# Designing a nanobody against a COQ10 START domain protein

The target is a coenzyme Q-binding protein COQ10 START domain-containing protein from Mesangiospermae.

Target sequence: MSLIQKGGGASALQDKEPESTETLSGDGVCIEIKRIGRNFRKIRSKVGIDASLDTVWNIMTDYEKLADIIPGLVVSKLVEKKGNSARLYQIAQQNLPLGLKFNAKVVLDCYEKDLEISPFGKKRDIEFKMVEGDFQCFEGKWSIEQLNGGQCKDSEASFDQNFQTSLSYAVDVKPKLWLPVHLIEGRICREIKTNLTSIGEEAKKVFGTLRSL

Starting nanobody, numbered sequentially like the target: QVQLVESGGGSVQAGGSLRLSCAASGQTYRINAMGWFRQAPGKEREGVAALRTYTGSTYYADSVKGRFTVSLDNAKNTVYLQMNSLKPEDTALYYCAADVSLEETDPLGDGYSYWGQGTQVTVSA

Computed backbone of the complex, before any changes:
Amino acid sequence: MSLIQKGGGASALQDKEPESTETLSGDGVCIEIKRIGRNFRKIRSKVGIDASLDTVWNIMTDYEKLADIIPGLVVSKLVEKKGNSARLYQIAQQNLPLGLKFNAKVVLDCYEKDLEISPFGKKRDIEFKMVEGDFQCFEGKWSIEQLNGGQCKDSEASFDQNFQTSLSYAVDVKPKLWLPVHLIEGRICREIKTNLTSIGEEAKKVFGTLRSL
Amino acid sequence: QVQLVESGGGSVQAGGSLRLSCAASGQTYRINAMGWFRQAPGKEREGVAALRTYTGSTYYADSVKGRFTVSLDNAKNTVYLQMNSLKPEDTALYYCAADVSLEETDPLGDGYSYWGQGTQVTVSA
Repeated sequence: MSLIQKGGGASALQDKEPESTETLSGDGVCIEIKRIGRNFRKIRSKVGIDASLDTVWNIMTDYEKLADIIPGLVVSKLVEKKGNSARLYQIAQQNLPLGLKFNAKVVLDCYEKDLEISPFGKKRDIEFKMVEGDFQCFEGKWSIEQLNGGQCKDSEASFDQNFQTSLSYAVDVKPKLWLPVHLIEGRICREIKTNLTSIGEEAKKVFGTLRSL
Repeated sequence: QVQLVESGGGSVQAGGSLRLSCAASGQTYRINAMGWFRQAPGKEREGVAALRTYTGSTYYADSVKGRFTVSLDNAKNTVYLQMNSLKPEDTALYYCAADVSLEETDPLGDGYSYWGQGTQVTVSA
């Protein structure tokens, strides 16, 4: 292989620095991508959610119902649950142009972390790691954070009292060597945006129903 | 996307106190840290105090430890800097900053994403 080989048009994409790039979508989902070498990505994302942490947590830990909420997740089966540990079998499907579909299968070990409380709010994480599946590396965490803003001085007029909940999704992904990550990176990011938006809308709906009772 | 508005600056004699406020608006869920910075004439801007919003951890420059306190009122999306025992060398333009990076940053470093316009603090001898 010649060491003097220079990239052409495609090399503009390969010439991007490995540091993070931030993309703010129109739906309010923030995504940052850190490119580690040619075939490994660290993707971080965050969205604000109009619901309590407890509402989001209950949605996120109802593992077998996730496929009803997350549009790209066509299978989510709980293989085993032991205390705060869960093993999931999941199939994610992306619809590609021209009617094509792409499936990714994973067996994930999830670990539900304890609720962390501070004077300013609360946080709760689900860590996950692929133990087998269609990637070389797939691991990360879901993070739910709520700032205390619920000063209920007037419960009837205080519906706008501000607590702020965010949902963060962090994933380190390396596809198998025969599938270059730059070919699927854009699809992964679009799927993350869609999934976060869908979870946020379901949480808002569930939380709104609870408050109206 | 995130807007920051400082207030509370002014003139005070040495030994006095001031309380700075910084109200955040817009996409405030993105904020992972709030910081106060200052720049005196002829000096580089320096981090003074910072707070990580979800953990509540606070950080102070050595020059202000024991005199300044940073705090957060989540209901108003407002961070405060209580400045006690002020000295003439505290005279500076004080800036509020917000960090929205999804990776951890130095809380007193000036790599913050959003900045206020600044509020002047003048301490006379």

All structures and binding effects here are computed estimates that would need confirming by experiment.

## Design 1: p.Thr53Ile and p.Tyr54Asn

Problem: Is this CDR2 variant predicted to bind better or worse than the reference, the best design so far?

Solution: Neither; it is about the same. The starting nanobody, our first reference, has no reliable modelled position on the target. In the variant, Ile53 rests against target Leu147 and Asn54 hydrogen-bonds to target Glu145, but these contacts bring no clear gain. The reference stays.

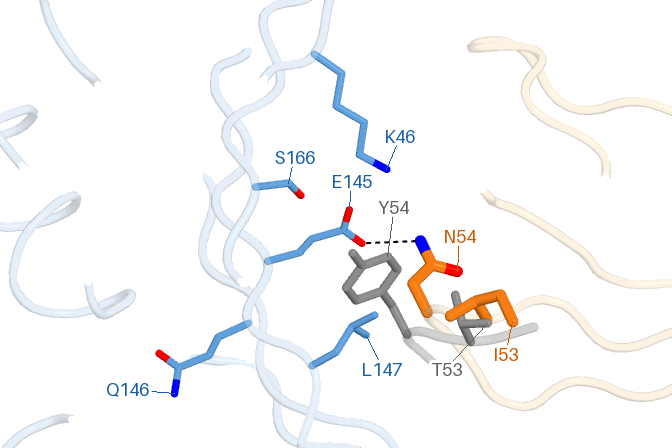
The p.Thr53Ile and p.Tyr54Asn swaps near target Glu145 and Leu147, with old side chains gray, new ones orange and target residues blue. Dashes in these pictures mark polar contacts in a single prediction; the text follows the consensus of the predictions, so the two can differ.

## Design 2: p.Asn32Glu and p.Tyr54Gly

Problem: With these CDR1 and CDR2 swaps, should we expect a stronger binder or a weaker one?

Solution: A weaker one is predicted. The swaps add a negative charge and remove an aromatic ring, but neither this design nor the reference docks convincingly, so no contacts explain the drop.

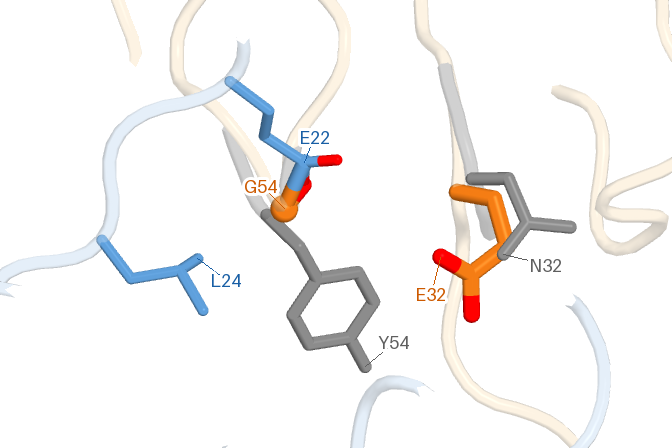
The p.Asn32Glu and p.Tyr54Gly swaps near target Glu22 and Leu24, with the old binder laid onto the new pose.

## Design 3: p.Tyr29Met and p.Leu102Asn

Problem: What is the predicted binding outcome of these CDR1 and CDR3 swaps?

Solution: A reduction. The binder's placement remains uncertain, leaving no interface from which to read a cause. The starting sequence is still the reference.

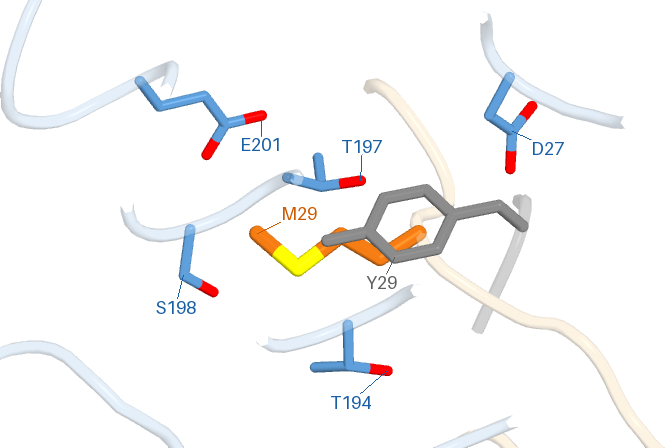
The p.Tyr29Met swap near target Asp27, Thr197 and Glu201, with the old binder laid onto the new pose.

## Design 4: p.Glu103Trp

Problem: Does this CDR3 swap help, hurt or leave predicted binding unchanged?

Solution: It helps. The binder now takes up a well-defined position, where Trp103 hydrogen-bonds to target Glu32 and lies against target Glu32, Ile33, Lys34, Lys42 and Arg44. Although these strand residues are mostly charged, lysine and arginine have long hydrocarbon stems that probably suit a broad indole ring. This design becomes the reference.

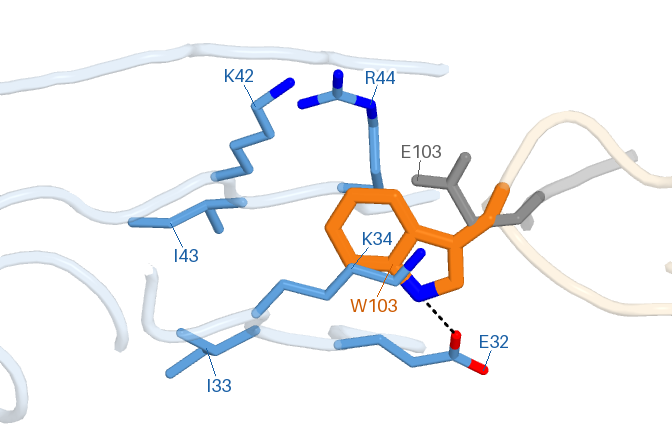
The p.Glu103Trp swap beside target Glu32, Lys34, Lys42 and Arg44.

## Design 5: p.Leu102Gly

Problem: Suppose you are considering ordering this CDR3 variant. Is it expected to bind better or worse than the reference?

Solution: Much worse; predicted binding drops sharply. Binder Leu102 nestles against two target strands, at Cys30, Ile31 and Glu32 and at Arg44, Ser45 and Lys46. Glycine leaves no dependable pose, probably because it empties that space and loosens the loop.

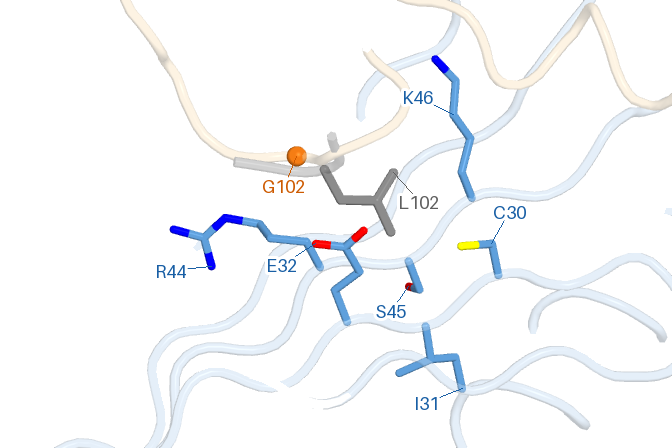
The p.Leu102Gly swap beside target Cys30, Glu32, Arg44 and Lys46.

## Design 6: p.Leu102His

Problem: Which better describes this variant in the model, a stronger binder or a weaker one?

Solution: A far weaker one. Histidine supplies bulk where leucine meets the two target strands, yet the docking becomes uncertain. Its flat, rigid ring may fit that space poorly, so it is not kept.

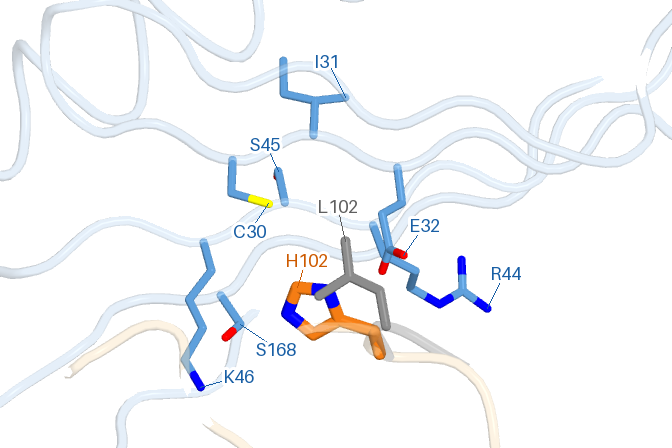
The p.Leu102His swap beside target Cys30, Glu32, Arg44 and Ser45.

## Design 7: p.Tyr29Glu and p.Arg30Thr

Problem: What do these two CDR1 swaps do to computed binding?

Solution: They reduce it greatly. In the reference, binder Tyr29 hydrogen-bonds to the backbone of target Gly28, bonds through its own backbone to target Lys46, and covers target Val47 and Gly48. Binder Arg30 leans on target Cys30. The variant has no settled pose, and either loss could be responsible.

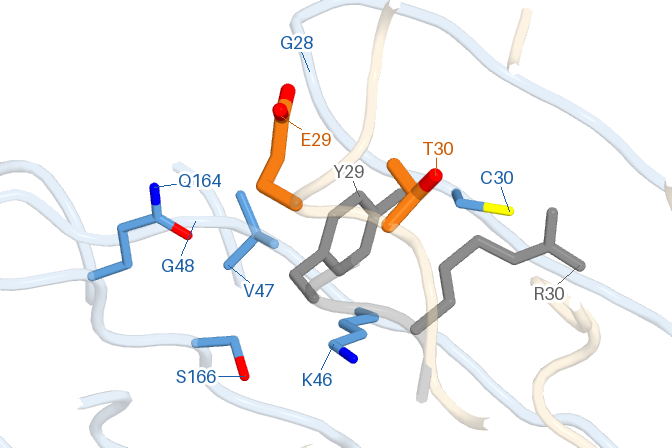
The p.Tyr29Glu and p.Arg30Thr swaps near target Gly28, Cys30, Lys46 and Val47.

## Design 8: p.Tyr29Leu and p.Leu102Trp

Problem: How would you rate this pair for predicted binding: helpful, harmful or neutral?

Solution: Very harmful. The model no longer places the binder reliably. Leucine lacks the hydroxyl with which binder Tyr29 can reach the target's Gly28 backbone, and tryptophan may crowd the strands that accommodate binder Leu102. The two effects cannot be separated.

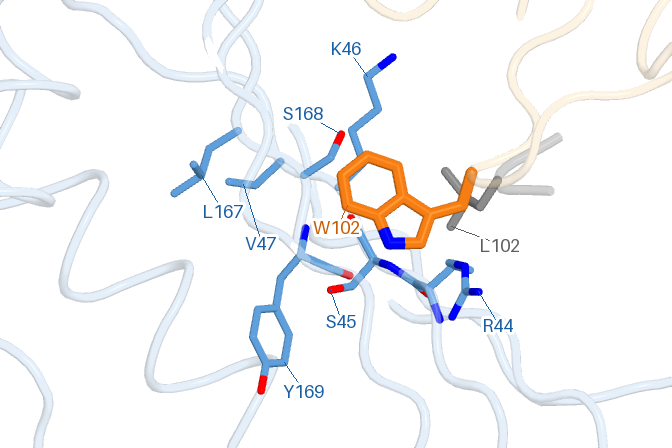
The p.Leu102Trp swap near target Arg44, Ser45 and Lys46, with the variant laid onto the earlier design's pose.

## Design 9: p.Gln27Leu and p.Gly56Ser

Problem: Would this CDR1 and CDR2 variant be predicted to bind better or worse than the reference?

Solution: Much worse. Binder Gln27 has no lasting contact with the target, and binder Gly56 only grazes target Phe120, so the contacts do little to explain why the pose is lost. Glycine might permit a loop shape that serine disfavors.

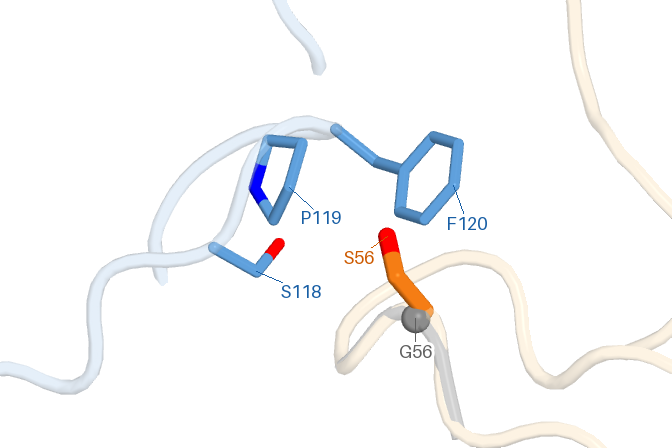
The p.Gly56Ser swap near target Ser118, Pro119 and Phe120, with the variant laid onto the earlier design's pose.

## Design 10: p.Leu102Ile

Problem: Is the modelled binder stronger or weaker with leucine's isomer at this position?

Solution: Far weaker. Leucine's fit against the two target strands gives way to an uncertain placement. Isoleucine is just as large and similarly hydrophobic but branches closer to the backbone, which suggests that shape matters here. The reference remains Design 4.

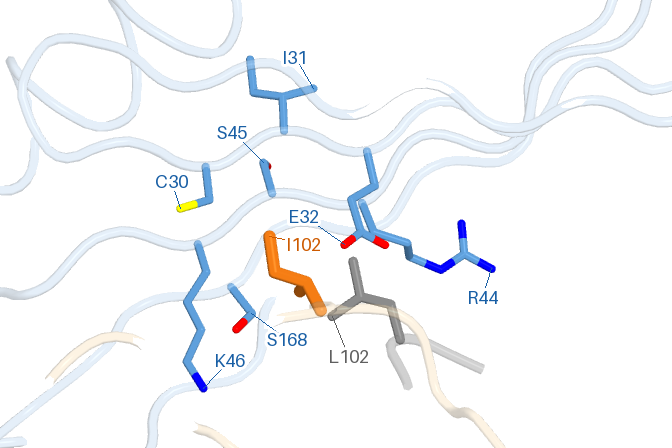
The p.Leu102Ile swap beside target Cys30, Glu32, Arg44 and Ser45.

## Design 11: p.Leu51Ile and p.Leu102Gln

Problem: What binding outcome is predicted for these CDR2 and CDR3 swaps?

Solution: A large improvement. Binder Ile51 sits against target Phe120, as leucine did. Binder Gln102 packs less widely than leucine, keeping target Glu32, Arg44 and Ser45, but it hydrogen-bonds to the backbone of the latter two, while its own backbone bonds to Glu32. A slender side chain with an amide tip plausibly suits these exposed strand groups.

The pose also shifts, letting binder Tyr54 bond to the backbone of target Glu116 and press against target Ser118 and Lys122. Neither swap is tested alone, so they share the credit, and both enter the new reference.

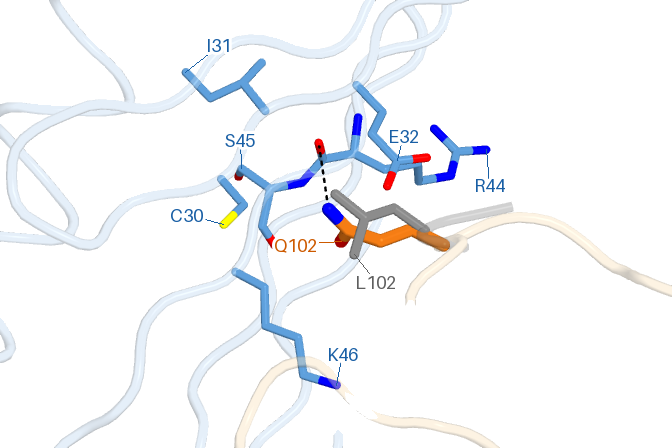
The p.Leu102Gln swap beside target Glu32, Arg44 and Ser45.

## Design 12: p.Ser101Lys and p.Gln102Trp

Problem: Do these neighboring CDR3 swaps help, hurt or make no difference to predicted binding?

Solution: They hurt badly, and no clear pose survives. Binder Ser101 only brushes target Glu32, and any attraction lysine might have for that acid does not rescue the pair. Tryptophan removes the amide that bonds to the target backbone and may be too bulky, though lysine could also be at fault.

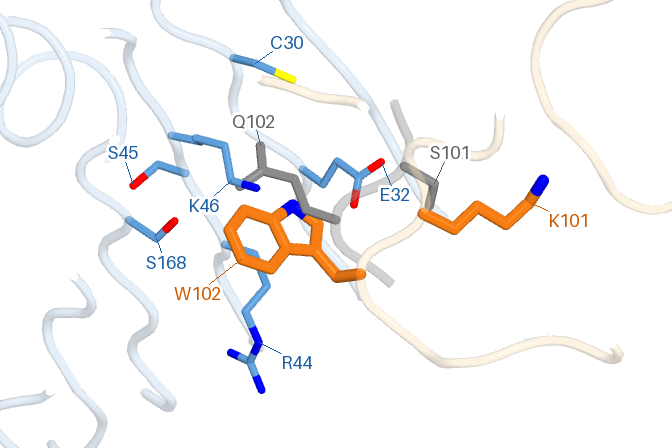
The p.Ser101Lys and p.Gln102Trp swaps near target Glu32, Arg44 and Ser45.

## Design 13: p.Thr53Ser and p.Tyr54Phe

Problem: If you are weighing an order for this CDR2 variant, should you expect better or worse binding than the reference?

Solution: Better; predicted binding improves. Binder Ser53, like threonine, only skims target Phe120 and Leu147. Binder Phe54 gives up tyrosine's hydrogen bond to the backbone of target Glu116 and packs against that residue instead. It keeps its own backbone bond to target Ser118 and its packing on target Ser118, Gly121, Lys122, Lys123, Glu145 and Leu147.

The ring therefore seems to matter more than the hydroxyl, although the gain could come from either swap. Both are carried forward in the new reference.

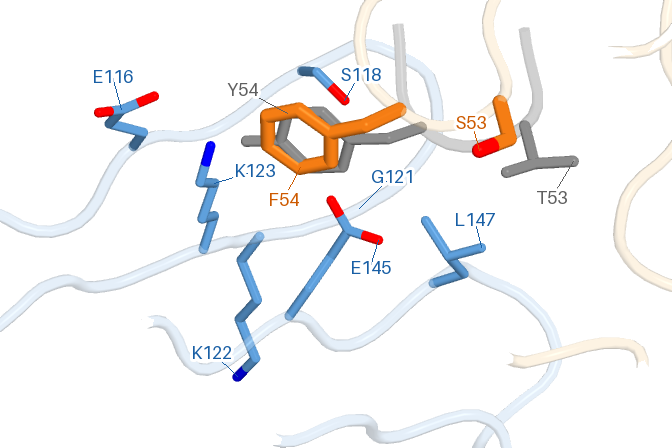
The p.Thr53Ser and p.Tyr54Phe swaps near target Glu116, Ser118, Lys122 and Leu147.

## Design 14: p.Trp103Asp

Problem: Does this CDR3 swap make for a stronger or a weaker predicted binder?

Solution: A weaker one. Binder Asp103 forms salt bridges with target Lys34 and Arg44, but tryptophan's broad packing and its hydrogen bond to target Glu32 disappear. Exposed charge pairs compete with water and probably cannot repay that loss. Tryptophan stays.

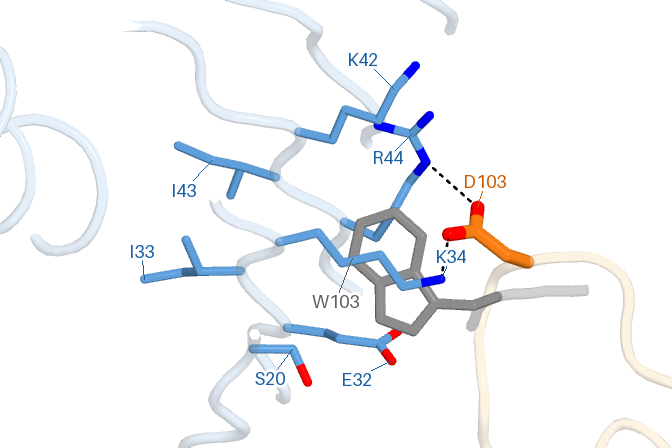
The p.Trp103Asp swap beside target Glu32, Lys34 and Arg44.

## Design 15: p.Tyr29His and p.Ser101Asn

Problem: What is the computed effect on binding of these CDR1 and CDR3 swaps?

Solution: A large reduction. Binder His29 still touches target Gly48 and gains a bond from its backbone to target Gln164, but tyrosine's links to target Gly28, Lys46 and Val47 are gone. Binder Asn101 meets target Glu32 as faintly as serine does. The shorter ring at position 29 is the likelier cause, though it is not tested alone.

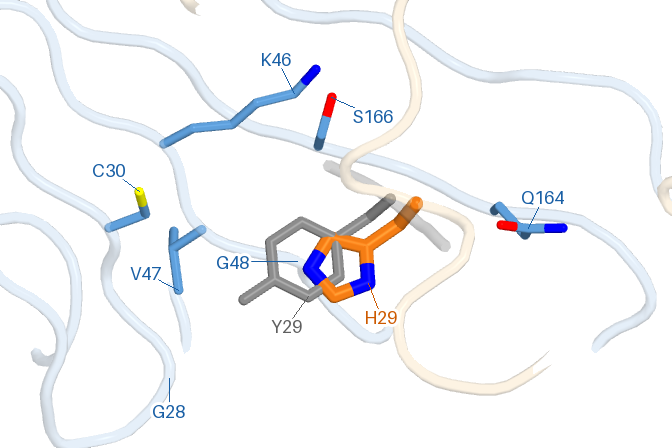
The p.Tyr29His swap near target Gly28, Lys46, Gly48 and Gln164.

## Design 16: p.Tyr29Thr and p.Gln102Tyr

Problem: Would you rate this pair as helpful, harmful or neutral for predicted binding?

Solution: Strongly harmful, with no trustworthy docking. Threonine is probably too short to replace binder Tyr29 at target Gly28 and Val47. In the current reference, binder Gln102 bonds to the backbone of target Cys30 as well as Arg44 and Ser45, a network that tyrosine is unlikely to reproduce. Either swap could account for the drop.

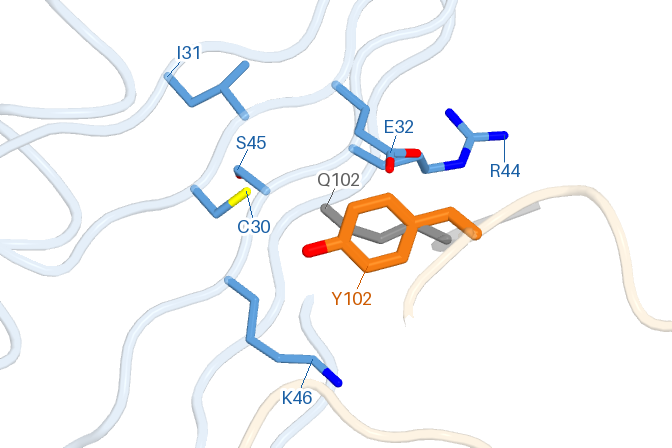
The p.Gln102Tyr swap beside target Cys30, Glu32, Arg44 and Ser45.

## Design 17: p.Val100Asp and p.Trp103Lys

Problem: Is this CDR3 variant expected to bind better or worse than the reference?

Solution: Much worse; predicted binding falls steeply and the pose becomes uncertain. Binder Val100 lightly touches target Glu32, which might repel an aspartate. Lysine at binder position 103 removes the indole and could bring a positive charge close to target Lys34, Lys42 and Arg44. Both may contribute.

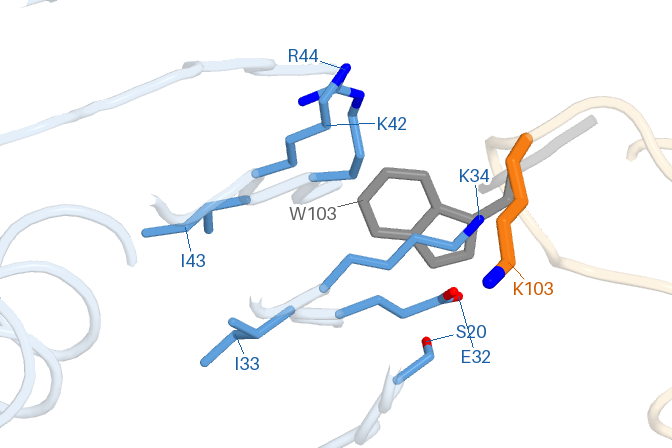
The p.Trp103Lys swap near target Lys34, Lys42 and Arg44, with the variant laid onto the earlier design's pose.

## Design 18: p.Arg30His

Problem: Which better describes this CDR1 variant in the predictions, stronger or weaker?

Solution: Far weaker. Binder His30 keeps arginine's packing on target Cys30, adds packing on target Lys46 and hydrogen-bonds to the backbone of target Gly28. These contacts do not explain the drop, and they show that extra contacts need not make a better design. Arginine stays.

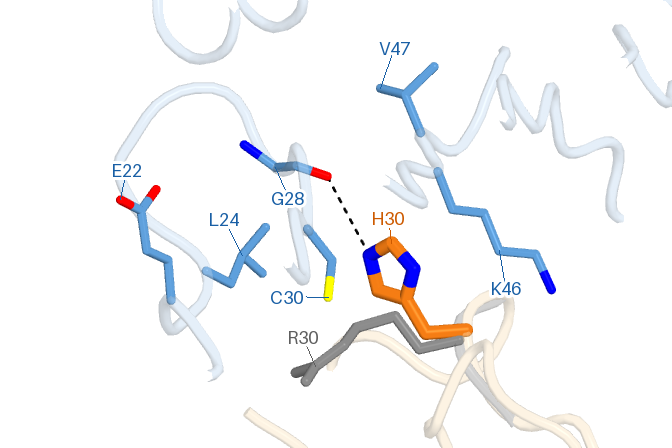
The p.Arg30His swap near target Gly28, Cys30 and Lys46.

## What this target wants from a binder

The best design overall is Design 13, which carries p.Leu51Ile, p.Thr53Ser, p.Tyr54Phe, p.Leu102Gln and p.Glu103Trp. It has a confidently modelled interface and is predicted to bind far better than the start.

Final sequence: QVQLVESGGGSVQAGGSLRLSCAASGQTYRINAMGWFRQAPGKEREGVAAIRSFTGSTYYADSVKGRFTVSLDNAKNTVYLQMNSLKPEDTALYYCAADVSQWETDPLGDGYSYWGQGTQVTVSA

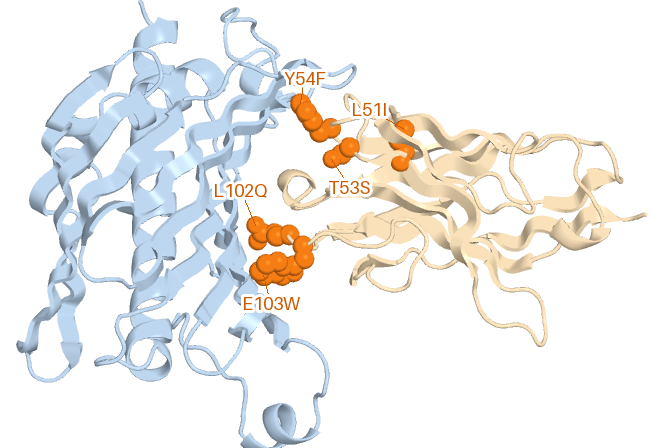
The final complex, with the target pale blue, the binder pale orange and side chains that differ from the start shown as orange spheres.

In CDR3, the predictions favor tryptophan at position 103, spread across target Glu32, Lys34, Lys42 and Arg44. At 102 they favor a medium-sized side chain without a ring or an early branch. Leucine supports a pose, and the best designs use glutamine, which bonds to the target's strand backbone.

In CDR2, they favor an aromatic ring at 54, between target Ser118, Lys122 and Leu147, with phenylalanine accompanied by Ser53. Hydrophobic binder residues Ile51 and framework Leu72 meet target Phe120.

In CDR1, they favor keeping Tyr29 against target Gly28 and Lys46 to Gly48, and Arg30 against target Cys30. Binder Asn32 adds a hydrogen bond to target Lys46. Every design replacing Tyr29 fares worse, although each also carries another swap.

The predictions disfavor glycine, isoleucine or rings at binder position 102, charged side chains in place of Trp103, and histidine in place of Arg30. Even on this heavily charged surface, they lean toward well-fitted packing and backbone hydrogen bonds over added charge pairs.